# Designing a nanobody against the bacterial isomerase YddE

Target sequence: MGNDIARKYRLYQIDSFTKEKLSGNPAGVITNAEGLSSGEMQRIARELNNSETACIFKSDNSESDVHIRFFTPTHEVPICGHATIAAHYARAVENSLNTGKVYHRTGAGILPVDVINEDNDYKIIMTQGSISFGAVIDGLALENIFTAFNIAGNAVIVFKSELLLE

Starting nanobody sequence: QVQLQESGGGLVQAGGSLRLSCAASGRTSGIPYMGWYRQAPGKERELVATIMSDGVTYYADSVRGRFTIARDNAKNTVYLQMNSLNPEDTAVYYCNALYEDEETGSYKDYWGQGTQVTVSS

The two are predicted to dock like this:
Amino acid sequence: MGNDIARKYRLYQIDSFTKEKLSGNPAGVITNAEGLSSGEMQRIARELNNSETACIFKSDNSESDVHIRFFTPTHEVPICGHATIAAHYARAVENSLNTGKVYHRTGAGILPVDVINEDNDYKIIMTQGSISFGAVIDGLALENIFTAFNIAGNAVIVFKSELLLE
Amino acid sequence: QVQLQESGGGLVQAGGSLRLSCAASGRTSGIPYMGWYRQAPGKERELVATIMSDGVTYYADSVRGRFTIARDNAKNTVYLQMNSLNPEDTAVYYCNALYEDEETGSYKDYWGQGTQVTVSS
Repeated sequence: MGNDIARKYRLYQIDSFTKEKLSGNPAGVITNAEGLSSGEMQRIARELNNSETACIFKSDNSESDVHIRFFTPTHEVPICGHATIAAHYARAVENSLNTGKVYHRTGAGILPVDVINEDNDYKIIMTQGSISFGAVIDGLALENIFTAFNIAGNAVIVFKSELLLE
Repeated sequence: QVQLQESGGGLVQAGGSLRLSCAASGRTSGIPYMGWYRQAPGKERELVATIMSDGVTYYADSVRGRFTIARDNAKNTVYLQMNSLNPEDTAVYYCNALYEDEETGSYKDYWGQGTQVTVSS
């Protein structure tokens, strides 16, 4: 009975930056990835073959609410904008969250995400990492930093499923 | 557009230390993320550590407390100090630079050729 029990993981396929299914930028989301090894998460991302898959864990420190890891089909990346939208959208739907701020830890640090509950749906506003381009070209670098600082988007669940692992 | 060259790999006994270096050349202005990945035979490539241009770091759980990533922005060089090495750390270590496409939020990776680290028991 021990290790023979199937391990179950909720999996969402989500399109970011759209309210219409089968459009936008698709991402996989595992809303509770506790117990998955890095190899397993990498193989799941390869199987789904989206641009990225987001894997959500319990917070690992007192300054954040969740920890999220992102995997392309071939390797882990420290952060991904559309997969962050998808992850927080799935988490909000699954937990029926009220409007509020969530701090998530990523490879780019601990960043705030605003979850906005509007009309029985969610809009996610995120700060992309502490991206600093340096002052290579005056004005332009600063403008780009502000433009890349916040990303907002709608999302839609395309399907919800359950992964069974041994 | 960006070339990455690793150095510092080699053979070391368990409990020992190594320091990896990775120098970036070419179009190196404003690299937001640099880091180290590793791949052991028959395993997936895994993230080891990353460091942002402002110094924010991230470590895989398996190396936290043993490895330290550092970055010299003036030299476009990233370092990985590896202490308390064990045989499970044996892998090819790859340097990575990650750029963001400003219009899409997508990332583009650049990789070094890799440097072998072998930890004997």

The site on YddE centres on the loop from His75 to Cys80, flanked by strand residues Glu52 and His67 and a second loop from Thr106 to Gly109. All structures and binding effects described here are predicted, not measured.

Each variant is made from, and compared with, the incumbent, the best design so far. Substitutions are always in the binder, and numbering runs sequentially along each chain rather than by an antibody scheme. The starting nanobody has no reliable pose, so its contacts are unknown.

## Across the three CDR loops

Q: Is a variant with tyrosine 58 to aspartate in CDR2 and leucine 98 to valine in CDR3 predicted to bind better, worse or the same?

A: Worse. It has no dependable pose either, and the two effects cannot be separated.

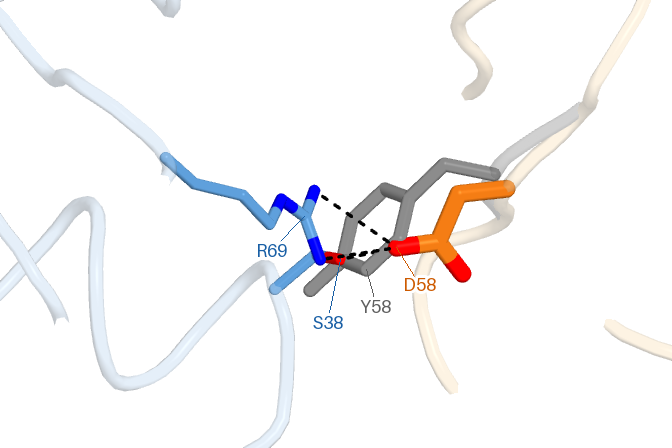
Tyrosine 58 to aspartate, with the old binder overlaid on the new pose: old side chain gray, new one orange, and target Ser38 and Arg69 blue. Dashes in these pictures mark polar contacts in a single prediction; some don't hold up in repeat predictions, and the text doesn't count them.

Q: What is the expected effect of aspartate 109 to leucine in CDR3?

A: Binding is likely impaired. A charge gives way to a hydrophobic group, but no trustworthy contacts explain the result.

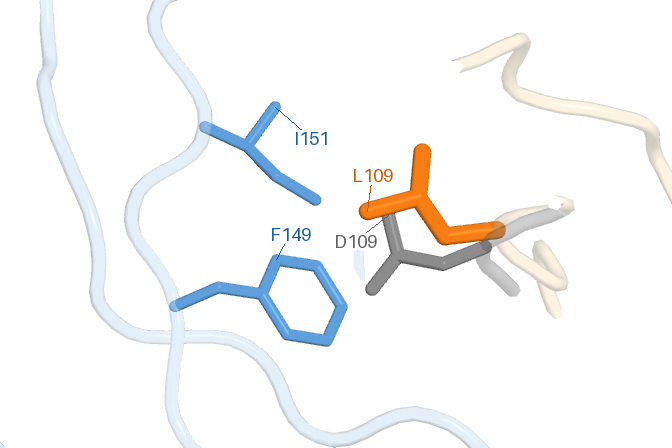
Aspartate 109 to leucine, overlaid beside target Phe149 and Ile151.

Q: Does glutamate 100 to tyrosine in CDR3 tighten predicted binding?

A: No, it loosens it. The added aromatic ring leaves the pose unresolved.

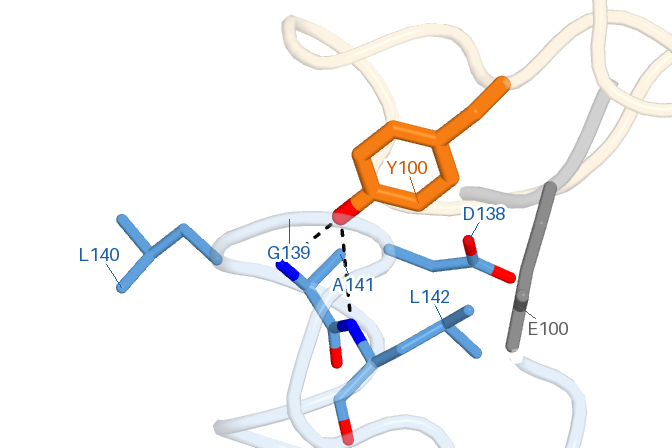
Glutamate 100 to tyrosine, overlaid beside target Asp138 through Leu142.

Q: Could tyrosine 33 to lysine in CDR1 boost predicted affinity?

A: No, it likely reduces it. A flexible cation replaces the ring, and the binder's placement stays uncertain.

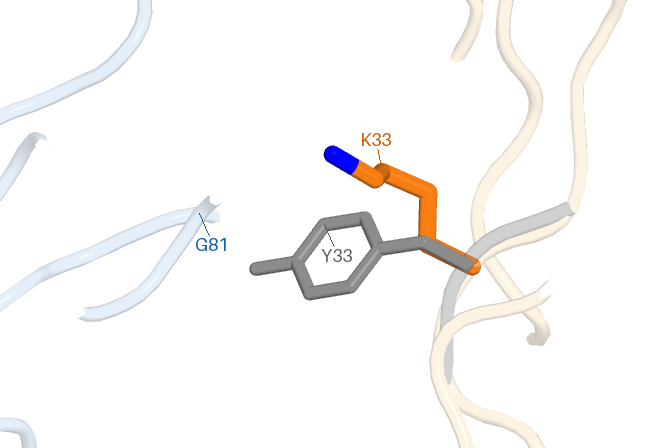
Tyrosine 33 to lysine, overlaid beside target Gly81.

Q: Is predicted binding better, worse or the same with tyrosine 58 to histidine plus glutamate 100 to serine?

A: Worse. Both side chains shrink, but without a settled pose the cause is unclear.

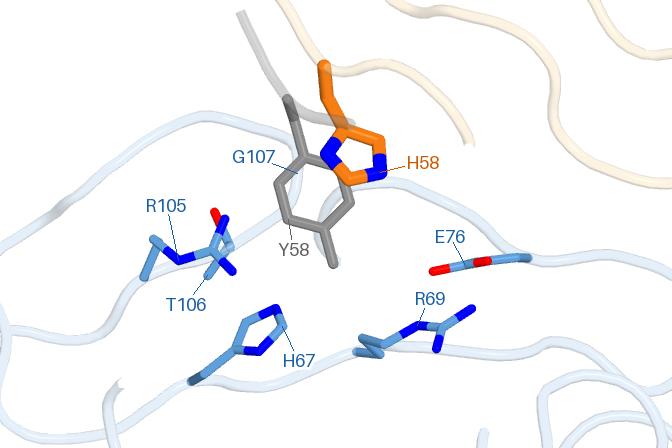
Tyrosine 58 to histidine, with target His67, Arg69, Glu76 and Thr106.

Q: What outcome is expected from tyrosine 58 to glutamine?

A: Binding is likely impaired, again with no firm pose. Hydrogen-bonding ability alone may not replace tyrosine.

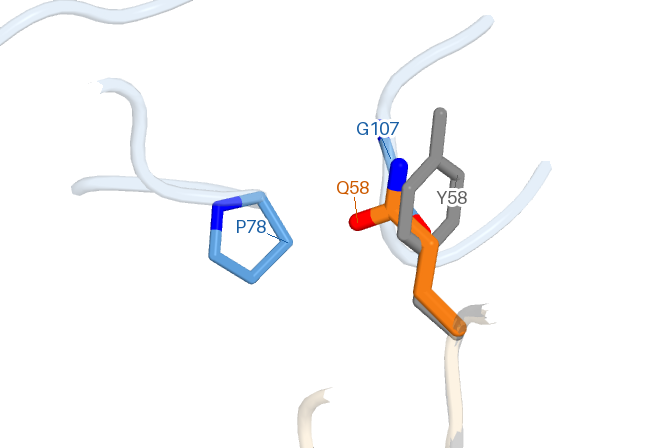
Tyrosine 58 to glutamine, overlaid beside target Pro78 and Gly107.

Q: Does the tyrosine 58 to isoleucine variant bind more tightly in the model?

A: No, less tightly, and its pose is doubtful. Neither a polar nor a hydrophobic replacement helps, which suggests that tyrosine's combination of ring and hydroxyl matters. The starting design remains the incumbent.

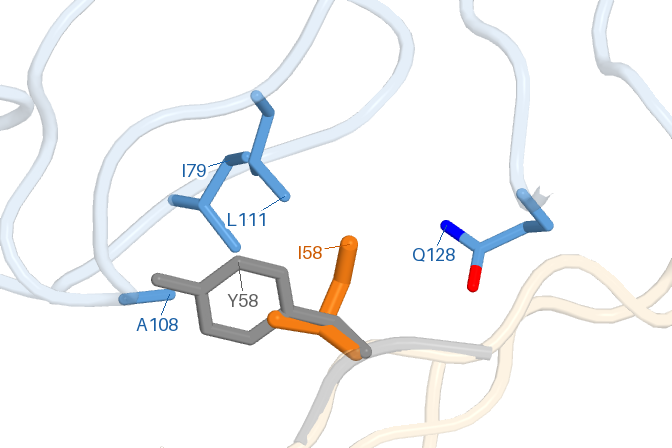
Tyrosine 58 to isoleucine, overlaid beside target Ile79, Ala108, Leu111 and Gln128.

Q: Could tyrosine 107 to glutamine in CDR3 boost predicted affinity?

A: Yes, by a large margin, and this variant becomes the incumbent. A credible pose emerges, with Gln107 resting against target Val77 and hydrogen bonding to the backbone of target Ile79. The slimmer amide probably fits along this loop where the bulky ring could not.

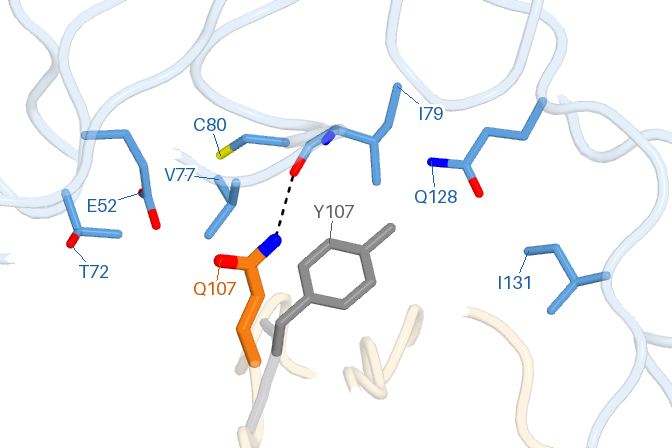
Tyrosine 107 to glutamine, with target Glu52, Val77, Ile79 and Cys80.

## Along the target's central loop

Q: Binder Tyr33 lies against target Pro78, Ile79 and Ala108, while binder Glu100 hydrogen bonds to the backbone of target Gly81. Is predicted binding better, worse or the same with tyrosine 33 to phenylalanine plus glutamate 100 to lysine?

A: Far worse, and the pose becomes unreliable. Lysine's side chain cannot accept a hydrogen bond as glutamate's does, which may be the cause, although the lost tyrosine hydroxyl could also contribute.

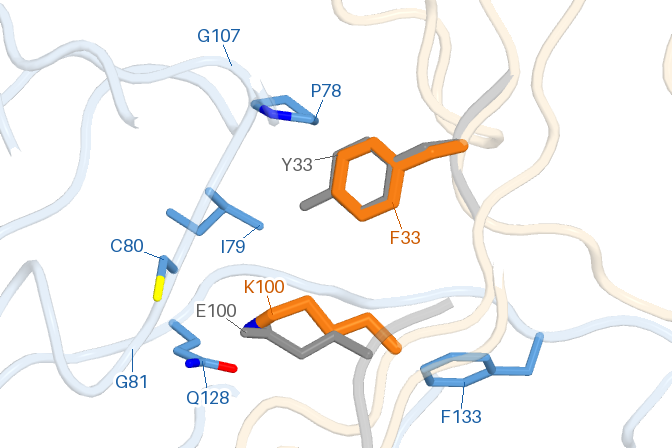
Tyrosine 33 to phenylalanine and glutamate 100 to lysine, laid onto the earlier pose with target Pro78 through Gly81.

Q: Arg27 in CDR1 makes no lasting contact, while binder Gln107 touches target Val77 and Ile79. What is expected from arginine 27 to glutamate plus glutamine 107 to asparagine?

A: Binding is likely improved, and both substitutions carry forward. Asn107 gives up the Val77 packing, keeps the Ile79 backbone bond and adds a hydrogen bond to target Glu52. Binder Gly105 gains a backbone-to-backbone bond with target Gly81, and binder Ser106 bonds to target Asn25. The shorter amide may draw CDR3 closer, though a contribution from Glu27 cannot be excluded.

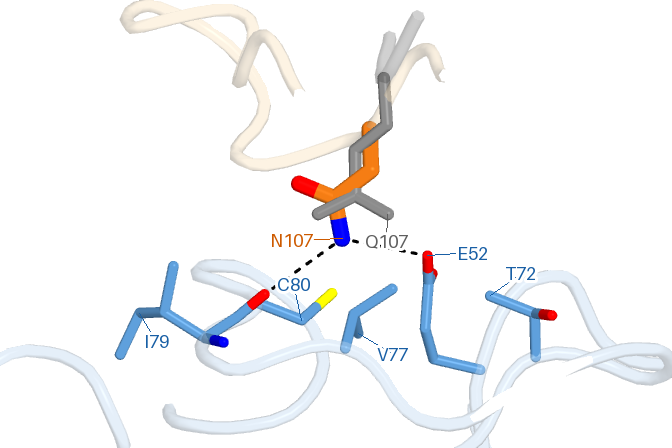
Glutamine 107 to asparagine, with target Glu52, Val77 and Ile79.

## The flanks of the site

Q: Binder Tyr58 hydrogen bonds to target His67 and leans on target Thr106 and Gly107. Does tyrosine 58 to glycine tighten predicted binding?

A: No, it loosens it greatly. Gly58 only grazes target Gly107 through Gly109, and the pose shifts. Binder Tyr33 loses target Pro78, binder Glu44 loses target Gln42, and binder Leu47 slides from target Glu76 to Pro78. The tyrosine seems to anchor the binder's orientation.

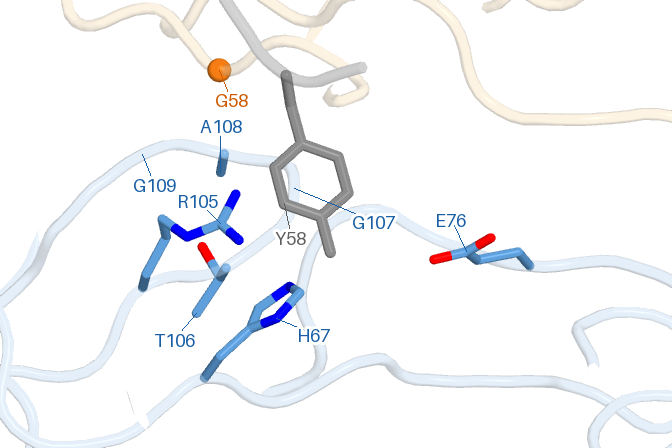
Tyrosine 58 to glycine, with target His67 and Arg105 through Gly109.

Q: Glu102 in CDR3 hydrogen bonds to target Ser130 and contacts target Phe149. Could glutamate 102 to glutamine boost predicted affinity?

A: No, it likely stays about level, and the incumbent keeps Glu102. Glutamine retains the Phe149 contact without the hydrogen bond, suggesting that neither that bond nor the charge contributes much.

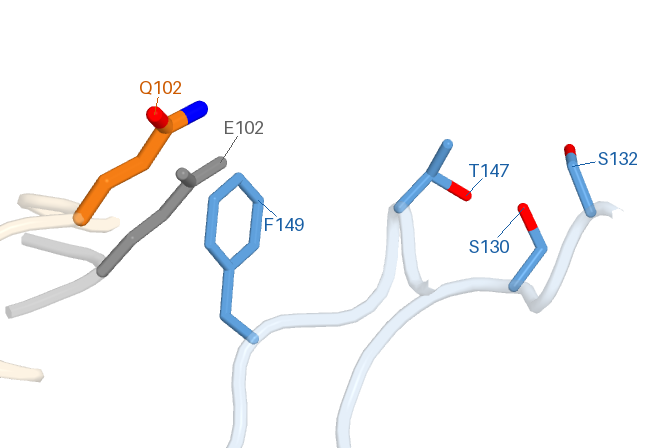
Glutamate 102 to glutamine, with target Ser130 and Phe149.

Q: Binder Asn107 hydrogen bonds to target Glu52 and the backbone of target Ile79. Is predicted binding better, worse or the same with asparagine 107 to aspartate?

A: Worse. Both bonds disappear, and a negative charge now sits near Glu52. Since the shape hardly changes, repulsion and the missing hydrogen-bond donor are the likely reasons.

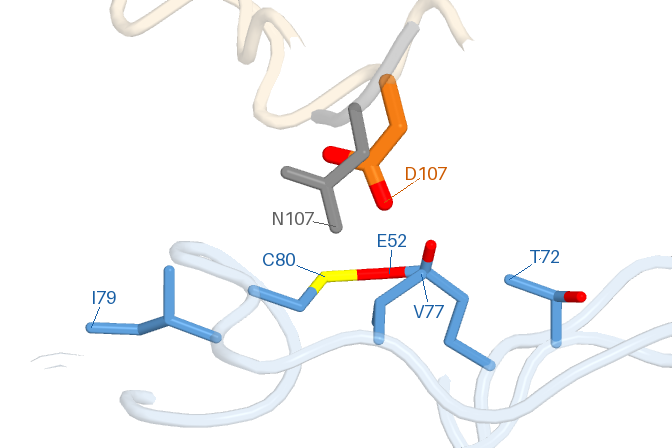
Asparagine 107 to aspartate, with target Glu52, Val77 and Ile79.

## Around target His75, Pro78 and Ala108

Q: Val56 in CDR2 brushes target Gly107 through Gly109, and binder Asp109 hydrogen bonds to target His75. What is expected from valine 56 to glycine plus aspartate 109 to asparagine?

A: Binding is likely severely impaired, with no clear pose left. A neutral amide may partner the histidine less well, or glycine may loosen CDR2. This variant cannot distinguish the two.

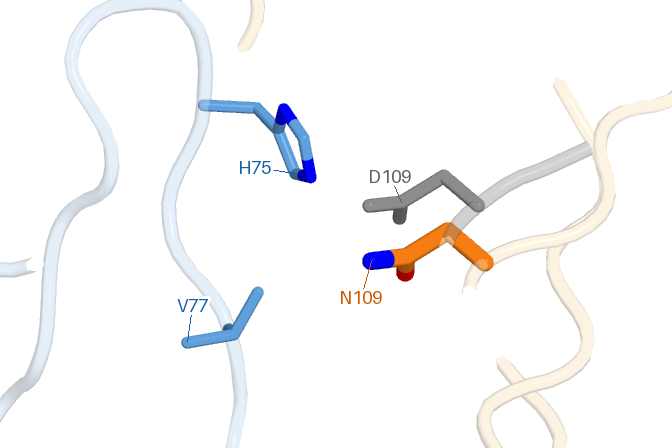
Aspartate 109 to asparagine, with target His75 and Val77.

Q: Binder Tyr33 covers target Pro78 and Ile79, and binder Asp109 bonds to target His75. Does tyrosine 33 to glutamate plus aspartate 109 to glutamine tighten predicted binding?

A: No, it loosens it greatly, and the binder can no longer be placed reliably. A carboxylate probably suits that nonpolar patch poorly, but losing Asp109 could matter as much.

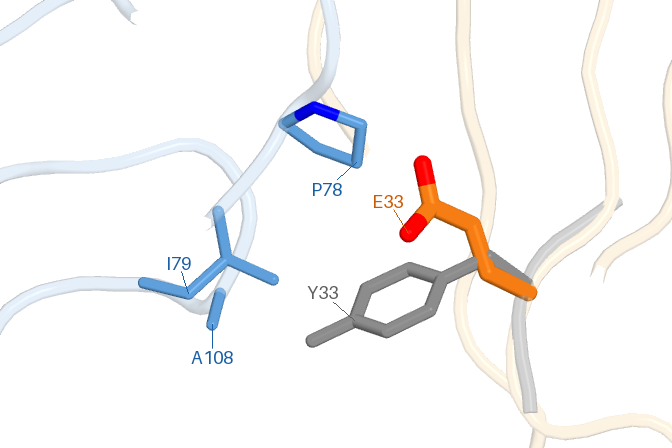
Tyrosine 33 to glutamate, laid onto the earlier pose with target Pro78, Ile79 and Ala108.

Q: Leu98 in CDR3 sits against target Val77 and Pro78. Could leucine 98 to phenylalanine boost predicted affinity?

A: Yes, it likely does, and the substitution is kept. Phe98 touches the same two residues, and binder Glu100 gains packing against target Ile79. Meanwhile, binder Glu102, Gly105 and Ser106 lose their respective contacts with target Phe149, Gly81 and Asn25. The broader ring may cover the valine and proline well enough to outweigh those losses.

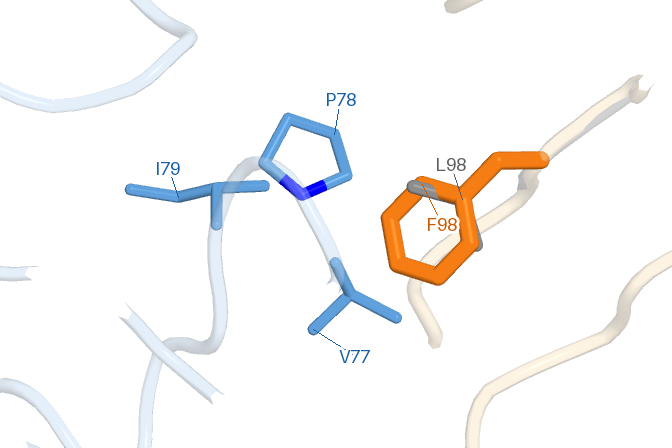
Leucine 98 to phenylalanine, with target Val77, Pro78 and Ile79.

## The whole interface

The best design overall carries arginine 27 to glutamate, leucine 98 to phenylalanine and tyrosine 107 to asparagine. It is predicted to bind far better than the start, with a confidently modelled interface.

Final sequence: QVQLQESGGGLVQAGGSLRLSCAASGETSGIPYMGWYRQAPGKERELVATIMSDGVTYYADSVRGRFTIARDNAKNTVYLQMNSLNPEDTAVYYCNAFYEDEETGSNKDYWGQGTQVTVSS

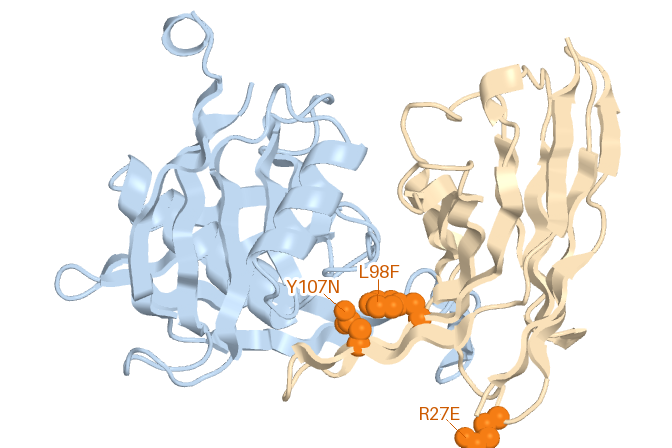
The final complex, with the target pale blue, the binder pale orange and the side chains that differ from the start as orange spheres.

The predictions favor a binder that covers the target's nonpolar Val77, Pro78 and Ile79 with aromatic rings, here Tyr33 and Phe98. Beside this patch, they favor a small neutral amide at binder position 107 to hydrogen bond with target Glu52. They also favor tyrosine at 58, which bonds to target His67 while lying across Thr106 and Gly107.

Binder Glu100 and Asp109 appear worth keeping as partners for the target's Gly81 backbone and His75. The framework also takes part, although no variant tests it: binder Tyr37 and Trp111 meet target His75, and binder Glu44 forms a salt bridge with target Arg46.

The predictions argue against tyrosine or a negative charge at 107, a smaller residue at 58, a charge at 33, and removal of the acids at 100 and 109.